The chemical problem at this site on the Mycobacterium DUF732 domain-containing protein is that greasy side chains sit among polar and charged ones on a mostly helical surface. A binder has to cover the first kind without leaving the second buried and unpartnered.

Target sequence: MKTFTMIPRAVFVVLASFLSVSSMTPPLARAEGTACESRGFDLATCDQYFLDDLRKRGVPFTDPGAAIRIGHGTADYLTQHPTMKGITAIANRLIKDNSNVNFTVQNAVNFIKVSAHYYGPPGLEEQLEAAAS

Starting minibinder (89 residues): MTKEEKARELIREAGEIIEELEEMARRYGNEEDPEELVHAIFSMVVNGADIVLEIEDEETKKAGQEVLEKLFKIGNELEAEVEAEEAAQ

Co-folded model of the target and the binder:
Amino acid sequence: MKTFTMIPRAVFVVLASFLSVSSMTPPLARAEGTACESRGFDLATCDQYFLDDLRKRGVPFTDPGAAIRIGHGTADYLTQHPTMKGITAIANRLIKDNSNVNFTVQNAVNFIKVSAHYYGPPGLEEQLEAAAS
Amino acid sequence: MTKEEKARELIREAGEIIEELEEMARRYGNEEDPEELVHAIFSMVVNGADIVLEIEDEETKKAGQEVLEKLFKIGNELEAEVEAEEAAQ
């Protein structure tokens, strides 16, 4: 005798628990640094790659040092807030604080993704992709 | 499908969604979950930005960027309404 109706409900409960796993993603242990450094590059090289990628994506900036500092700050904030609300909060901040160069929504999203890719800990970029699904 | 064909399709779909969202806002109080709607709008912005980035045709790219601006504005406005509703109870 088989009770097929009970199996689907048990699966649903387990899947619902797994849906909250993304909010339960364990705190990223700060091992050594950024995802870029974990790929084998020193920080000076990572900074150059970060700036080059911003230029490639058309993200405007006048001061490379400021762009690097804001990139780190963006990645650090999103490490603590790896959610859609975190993404949109920082995007709104970037647009507001960079009106002098007409920072667009396109620019803000590009800056966030580049910052996470180079300056976030390993795994942050994937968390943000999941949060935006 | 080419990158530009994908971008054209996204822009058309986004335009239809924007009109639907505006109509829903006018009918405020329907039974849909507004937090899921806010998330869907911002998801389109975040993922749509990747598609718009790849557009080479300047006119099409500019149209895509304008869609991202409109969606982001709508998402912010709806989120503000959701937060105000939560604060009121």
């Amino acid at each position: 005798m088989k009770t097929f109706t009970m199996i689907p409900r048990a699966v649903f409960v387990v899947l619902a628990s797994f849906l909250s796993v993304s909010s339960m993603t364990p705190p990223l242990a700060r091992a050594e640094g950024t995802a870029c450094e974990s790929r084998g590059f020193d920080l000076a090289t990572c900074d150059q790659y970060f700036l080059d990628d911003l230029r490639k994506r058309g993200v405007p900036f006048t001061d490379p040092g400021a762009a690097i500092r804001i990139g780190h700050g963006t990645a650090d904030y999103l490490t603590q807030h790896p959610t859609m609300k975190g993404i949109t909060a920082i995007a709104n901040r970037l647009i507001k604080d960079n009106s002098n160069v007409n920072f667009t929504v396109q620019n803000a999203v590009n800056f966030i993704k580049v910052s996470a890719h180079y300056y976030g800990p390993p795994g942050l970029e994937e968390q943000l992709e999941a949060a935006a699904s | 499908m080419t990158k530009e064909e994908k971008a054209r399709e996204l822009i058309r779909e986004a335009g239809e969604i924007i009109e639907e969202l505006e109509e829903m806002a006018r009918r405020y109080g329907n039974e849909e979950d507004p937090e899921e709607l806010v998330h869907a709008i911002f998801s389109m912005v975040v993922n749509g930005a990747d598609i718009v980035l790849e557009i080479e045709d300047e006119e099409t790219k500019k149209a895509g960027q304008e869609v991202l601006e409109k969606l982001f504005k709508i998402g912010n406005e709806l989120e503000a309404e959701v937060e105000a509703e939560e604060a009121a109870q």

All structures and changes in binding here are computed, not measured.

The binder engages through its third and fourth helices. On helix 3, H39, F42 and V46 gather around target M84, A49 lies against target V109, and D50 forms a salt bridge with target K113. On helix 4, F72 covers target A91, N92, I95 and V105, flanked by hydrogen bonds from E69 and N76. Each candidate makes three edits to the best binder so far, which I call the parent sequence.

The model says D50->E, L68->R and E69->F greatly weaken the interface, and it cannot place this candidate reliably. E50 lengthens the acid that pairs with target K113, R68 puts a charge beside target Q106, and F69 cannot make glutamate's hydrogen bond to the target V105 backbone. Any of these could be responsible.

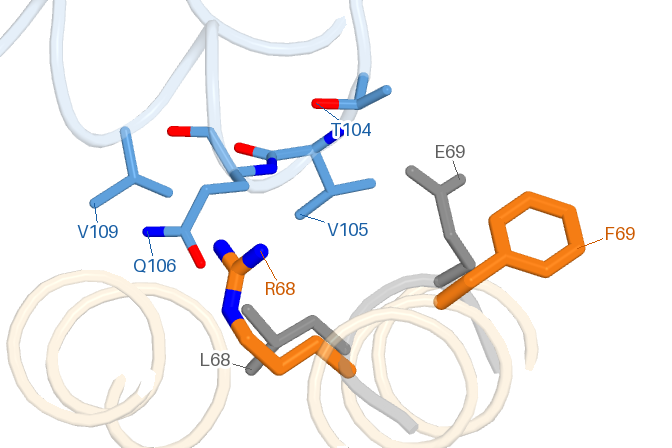
E69->F and L68->R are overlaid on the parent pose near target T104, V105, Q106 and V109, with old side chains gray, new ones orange and target residues blue. Dashes in these pictures mark polar contacts in a single prediction; the description keeps to bonds found in a majority of the models.

With V52->I, L68->P and F72->S, predicted binding suffers badly, and no dependable pose emerges. I52 is a modest change beside target Q106. The likelier problems are proline, which disrupts helical hydrogen bonding, and serine, which is too small to cover target A91, I95 and V105 as F72 does.

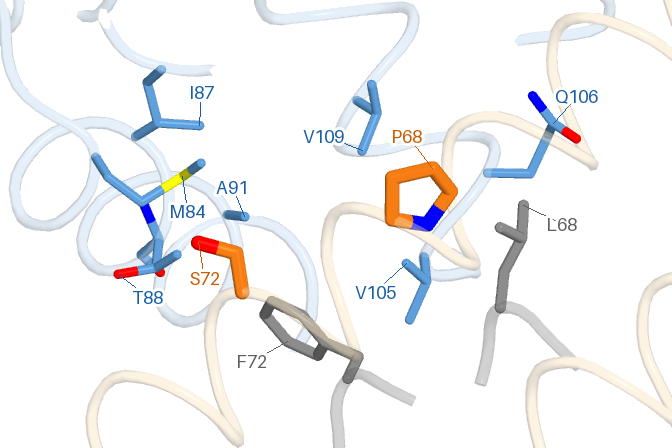
F72->S and L68->P are overlaid on the parent pose near target A91, V105 and Q106.

The candidate with F42->H, D50->V and L53->Q is predicted to bind about as well as the parent sequence, which stays. H42 keeps a ring against target M84 and T88. V50 gives up the salt bridge to target K113, while Q53 still touches target R57 and adds a hydrogen bond to target N110. Gains and losses may cancel.

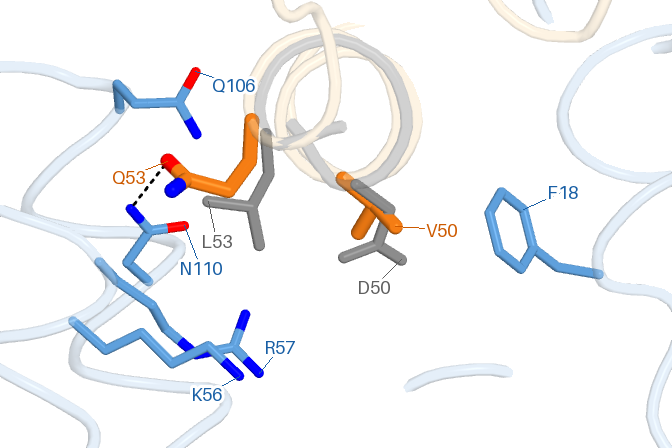
L53->Q and D50->V are shown with target R57, Q106 and N110.

Predicted affinity for F42->V, L53->R and E79->K declines from the parent sequence. The smaller V42 reaches target M84 but loses target T88, and R53 brings a positive charge close to target R57. K79 only grazes the target. Reduced coverage and repulsion plausibly outweigh a new salt bridge between binder E35 and target K85.

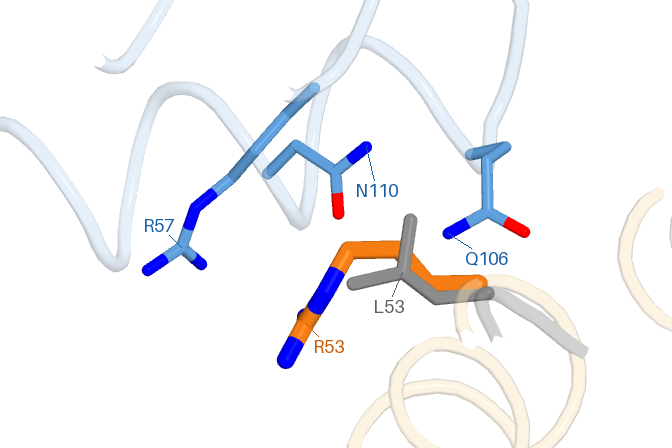
L53->R is shown with target R57, Q106 and N110.

According to the model, V46->Q, A49->Q and L53->Y weaken the interface severely, leaving the docking uncertain. V46 and A49 are compact residues lying against target M84 and V109 respectively, so long polar replacements may not fit. Y53 also adds bulk beside target R57.

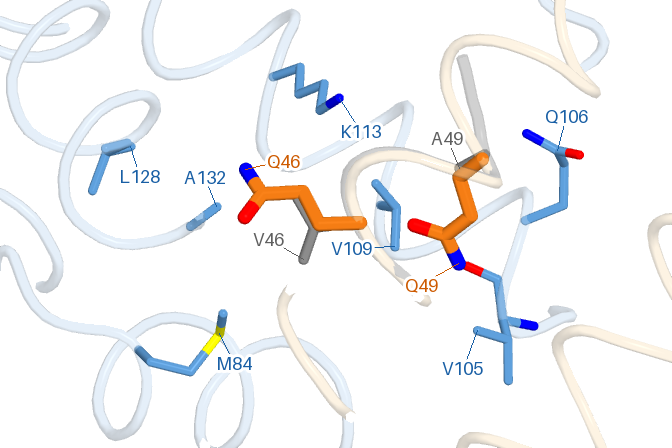
V46->Q and A49->Q are overlaid on the parent pose near target M84, V109, K113 and A132.

When F42->D, F72->L and E83->K are combined, computed binding falls sharply, with no trustworthy pose. Both interface phenylalanines go at once, and D42 would put a charge against target M84. K83 also turns an acid near target K85 into a like charge.

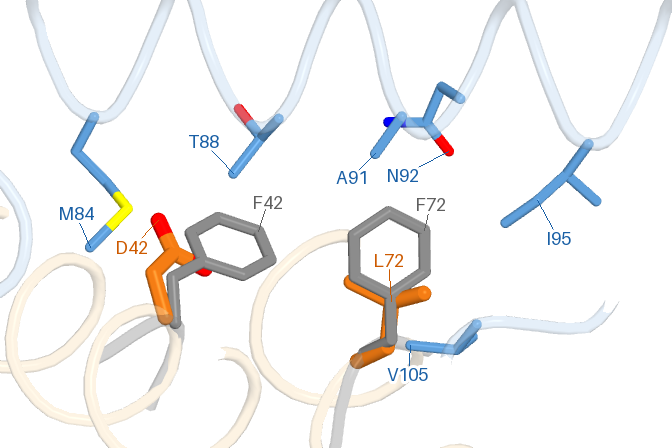
F72->L and F42->D are overlaid on the parent pose near target M84, T88, A91 and I95.

The variant carrying N47->D, A49->S and L68->M is modelled as roughly equivalent to the parent sequence and is not kept. D47 loses the hydrogen bond to the target A132 backbone, as expected for a side chain with no donor. S49 retains alanine's contacts and adds a hydrogen bond to target K113, while M68 touches target V105 as well as Q106. It looks like an even trade.

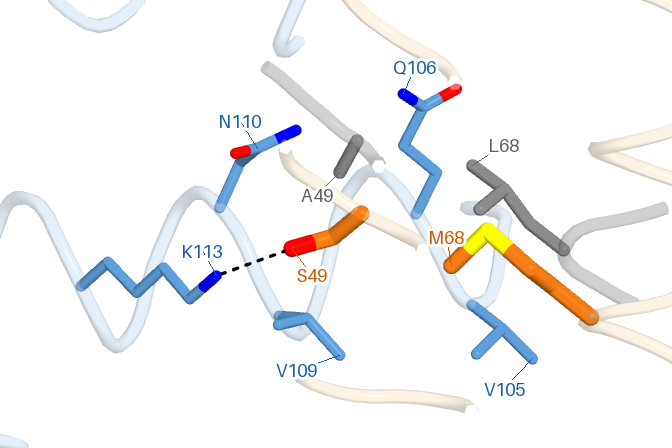
A49->S and L68->M are shown with target V105, Q106, V109 and K113.

For H39->M, D50->W and Q65->L, expected affinity drops far below the parent sequence. The binder docks differently, with W50 spread across target I87, V109, I112, K113, L128, E129 and A132, and L65 against target Q106. The salt bridge from position 50 is gone, and M39 has left target M84. One residue's extensive contacts need not make a better interface.

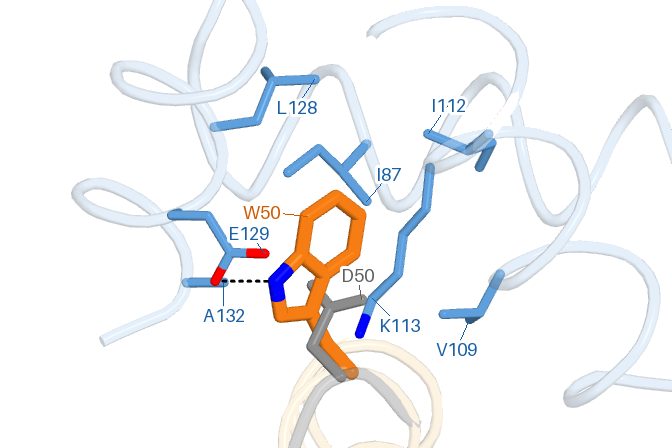
D50->W is shown with target I87, V109, I112, K113, L128, E129 and A132.

The model says Y28->P, G29->A and S43->A leave the interface about as strong as before, so the parent sequence stands. Positions 28 and 29, on helix 2, have little to do with the target. A43 loses serine's hydrogen bond to the target A132 backbone and only brushes target M84 and A132, suggesting that this bond is dispensable.

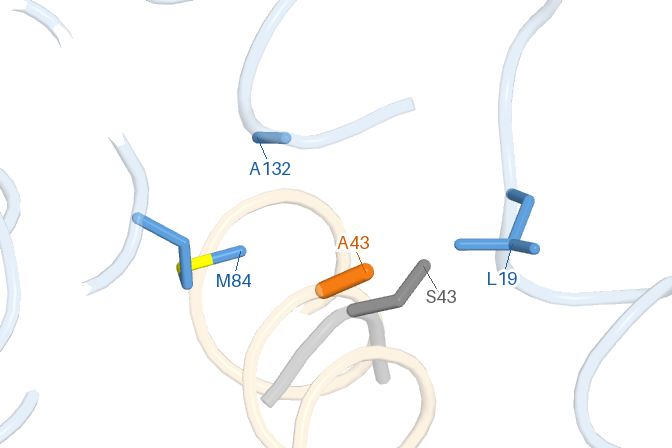
S43->A is shown with target L19, M84 and A132.

With S43->D, E69->D and N76->D, modelled binding suffers heavily and the placement becomes unreliable. The original residues hydrogen-bond to target A132, V105 and N92 respectively. Aspartate shortens the reach at 69 and adds negative charge at 43 and 76, where partial burial could be costly.

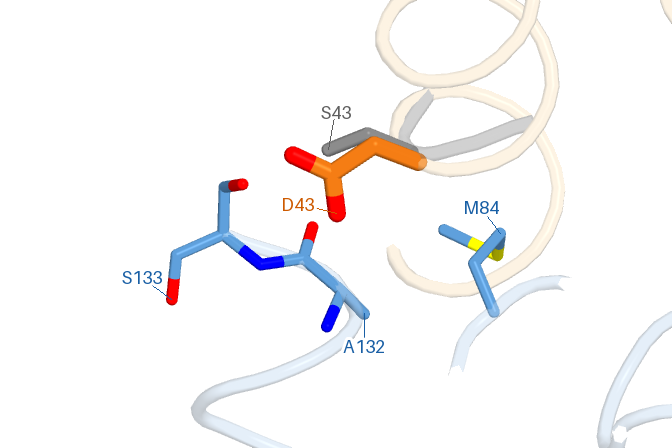
S43->D is overlaid on the parent pose near target M84, A132 and S133.

The candidate with H39->Y, F42->V and F72->I is predicted to be a badly compromised binder, without a settled pose. Y39 enlarges a residue that fits against target M84 and bonds to the target A131 backbone. V42 and I72 remain hydrophobic, but they probably cover less surface than the flat rings they replace.

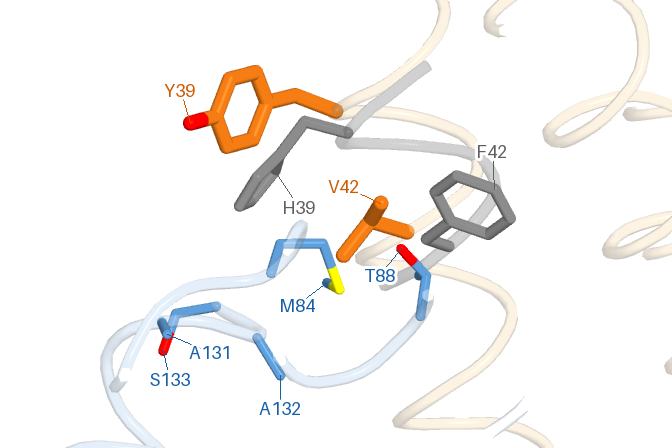
H39->Y and F42->V are overlaid on the parent pose near target M84, T88 and A131.

Computed affinity for A49->K, L68->M and E79->V declines steeply, and the model finds no convincing arrangement. M68 has already appeared in a neutral candidate, and E79 only skims target K85. That makes K49 my main suspect, since it puts a long, charged chain where a methyl group meets target V109.

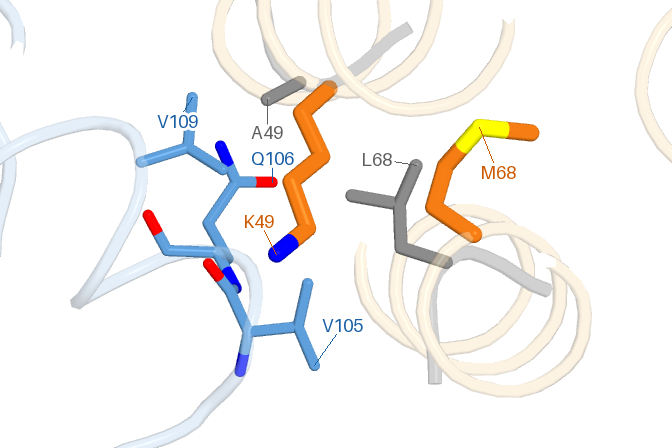
A49->K and L68->M are overlaid on the parent pose near target V105, Q106 and V109.

In the model, F42->Y, V45->L and E69->G weaken the interface drastically, leaving the pose in doubt. Y42 adds a hydroxyl near target M84 and T88, and L45 adds bulk near target V105 and V109. G69 removes the side chain that engages target V105 and may loosen helix 4. Their effects cannot be separated.

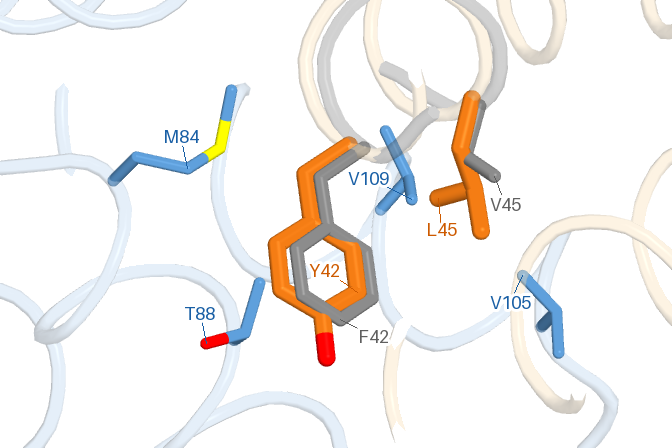
F42->Y and V45->L are overlaid on the parent pose near target M84, T88, V105 and V109.

As for E69->L, F72->W and N76->T, predicted binding suffers, and the pose shifts. W72 gains target T88 and a hydrogen bond to target N92 but loses target I95. L69 and T76 both forfeit their predecessors' hydrogen bonds, and the larger ring apparently does not make up the difference.

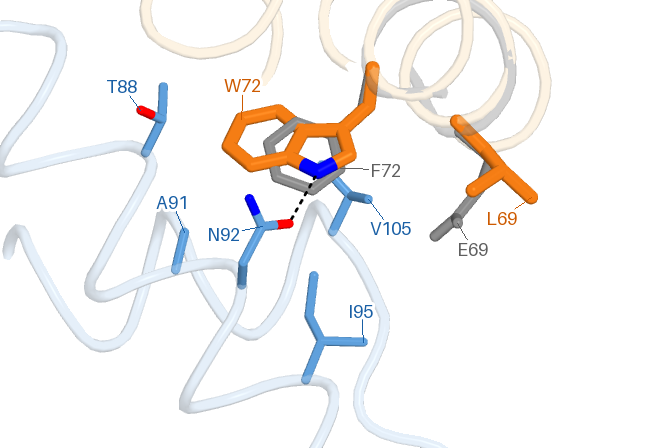
F72->W and E69->L are shown with target T88, A91, N92, I95 and V105.

The variant with Q65->M, E69->Q and N76->Y is expected to be a much poorer binder, and its docking is unresolved. M65 removes an amide near target Q106, Q69 neutralizes the acid bonded to the target V105 backbone, and Y76 replaces a small partner for target N92 with a bulky ring. Disturbing both polar neighbours of F72 may be the cost.

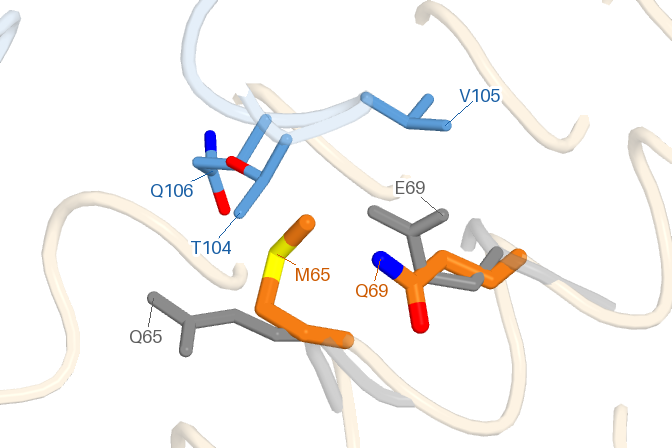
E69->Q and Q65->M are overlaid on the parent pose near target T104, V105 and Q106.

Modelled affinity for F42->H, V46->S and E69->D falls below the parent sequence. H42 keeps its contacts and adds a hydrogen bond to target T88, and D69 still bonds to target V105. S46 retains the backbone hydrogen bond to target K113 but no longer covers target M84 and A132, which is the most apparent loss.

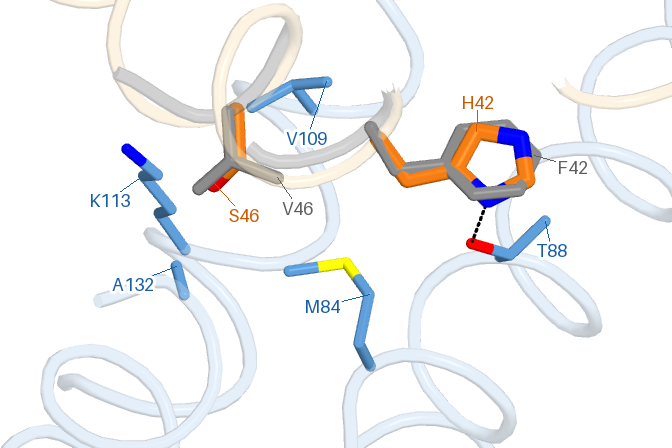
V46->S and F42->H are shown with target M84, T88, K113 and A132.

The model says E19->P, V46->I and L71->M strengthen the interface, and this candidate becomes the parent sequence. I46 keeps valine's contacts and, with an extra carbon, also reaches target I87. P19 and M71 make no lasting contact with the target. Better hydrophobic filling is a reasonable inference, though binder L21, M24 and N47 also pick up target V11, P8 and S22 respectively, so I46 cannot take sole credit.

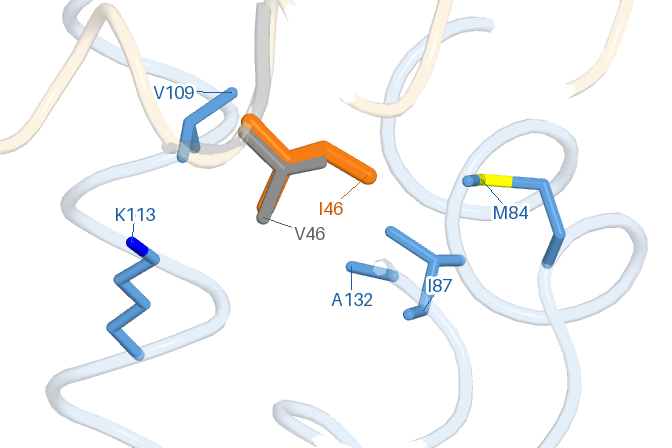
V46->I is shown with target M84, I87, V109, K113 and A132.

With I46->L, Q65->F and E79->A, computed binding is far worse than for the new parent sequence, and no reliable pose remains. Leucine has isoleucine's size but branches farther out, which may fit poorly among target M84, I87 and A132. F65 could equally be crowding target Q106, while A79 removes only glancing contacts.

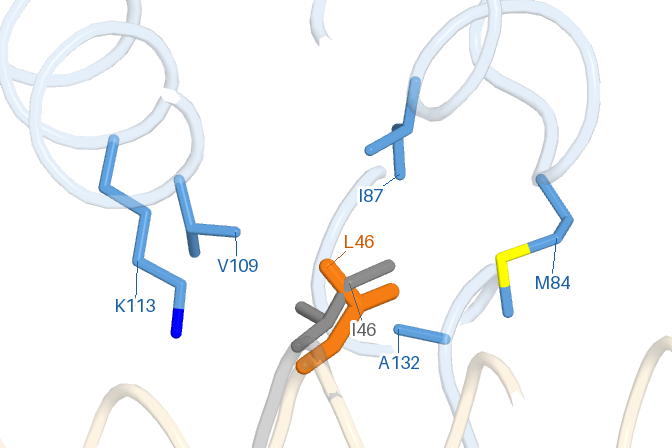
I46->L is overlaid on the parent pose near target M84, I87, V109 and A132.

The candidate with E4->A, S43->A and A84->E is predicted to be an improved binder, and all three edits are kept. Binder A4 and E84 make no persistent target contact, and A43 again gives up the hydrogen bond to target A132. The pose shifts: I46 reaches target V109, A49 settles against target Q106, and Q65 hydrogen-bonds to that glutamine, while binder I17 and L21 release target V11. Since S43->A also appears in a neutral candidate, the contacts don't reveal which edit drives the gain.

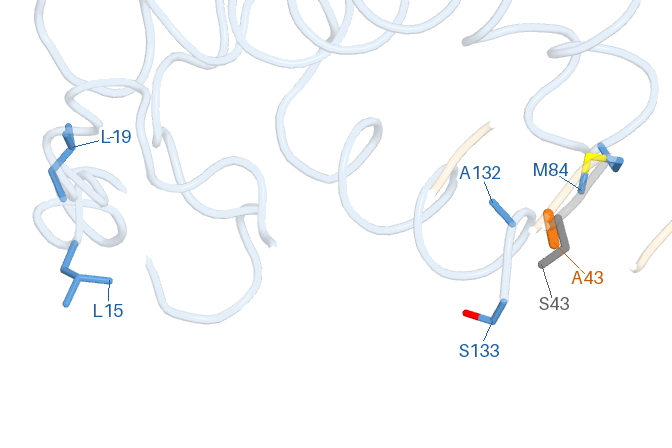
S43->A is shown with target M84, A132 and S133.

This is the best design overall, predicted to bind far better than the start and modelled with a confident interface. It carries E4->A, E19->P, S43->A, V46->I, L71->M and A84->E.

Final sequence: MTKAEKARELIREAGEIIPELEEMARRYGNEEDPEELVHAIFAMVINGADIVLEIEDEETKKAGQEVLEKMFKIGNELEAEVEEEEAAQ

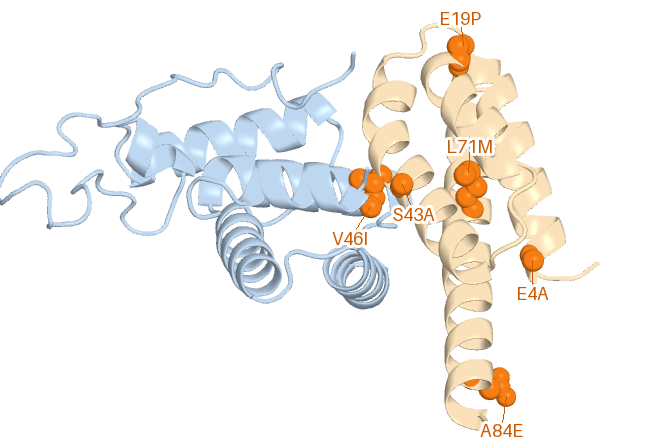
The final complex has the target in pale blue and the binder in pale orange, with side chains changed from the start as orange spheres.

No edit was tested alone, so read the following as tendencies. The predictions favor a hydrophobic centre with a branched residue at binder position 46, preferably isoleucine, against target M84, I87, V109 and A132. They favor a ring at 42 over target M84 and T88 (phenylalanine, or possibly histidine), and phenylalanine at 72 over target A91, N92, I95 and V105. Position 49 does best small, as alanine or serine, and alanine suffices at 43.

Around that centre, the favored design keeps polar partners: binder H39 with the target S133 backbone, Q65 with target Q106, E69 with the target V105 backbone, N76 with target N92, and E83 with target K85. Every candidate that replaces E69, F72 or N76 fares worse. The bonds from binder N47 to target A132 and from D50 to target K113 look more negotiable.

The predictions argue against long side chains at binder 49, polar ones at 46, tryptophan at 50, positive charge at 53 beside target R57, proline at 68, and giving up the rings at 42 and 72.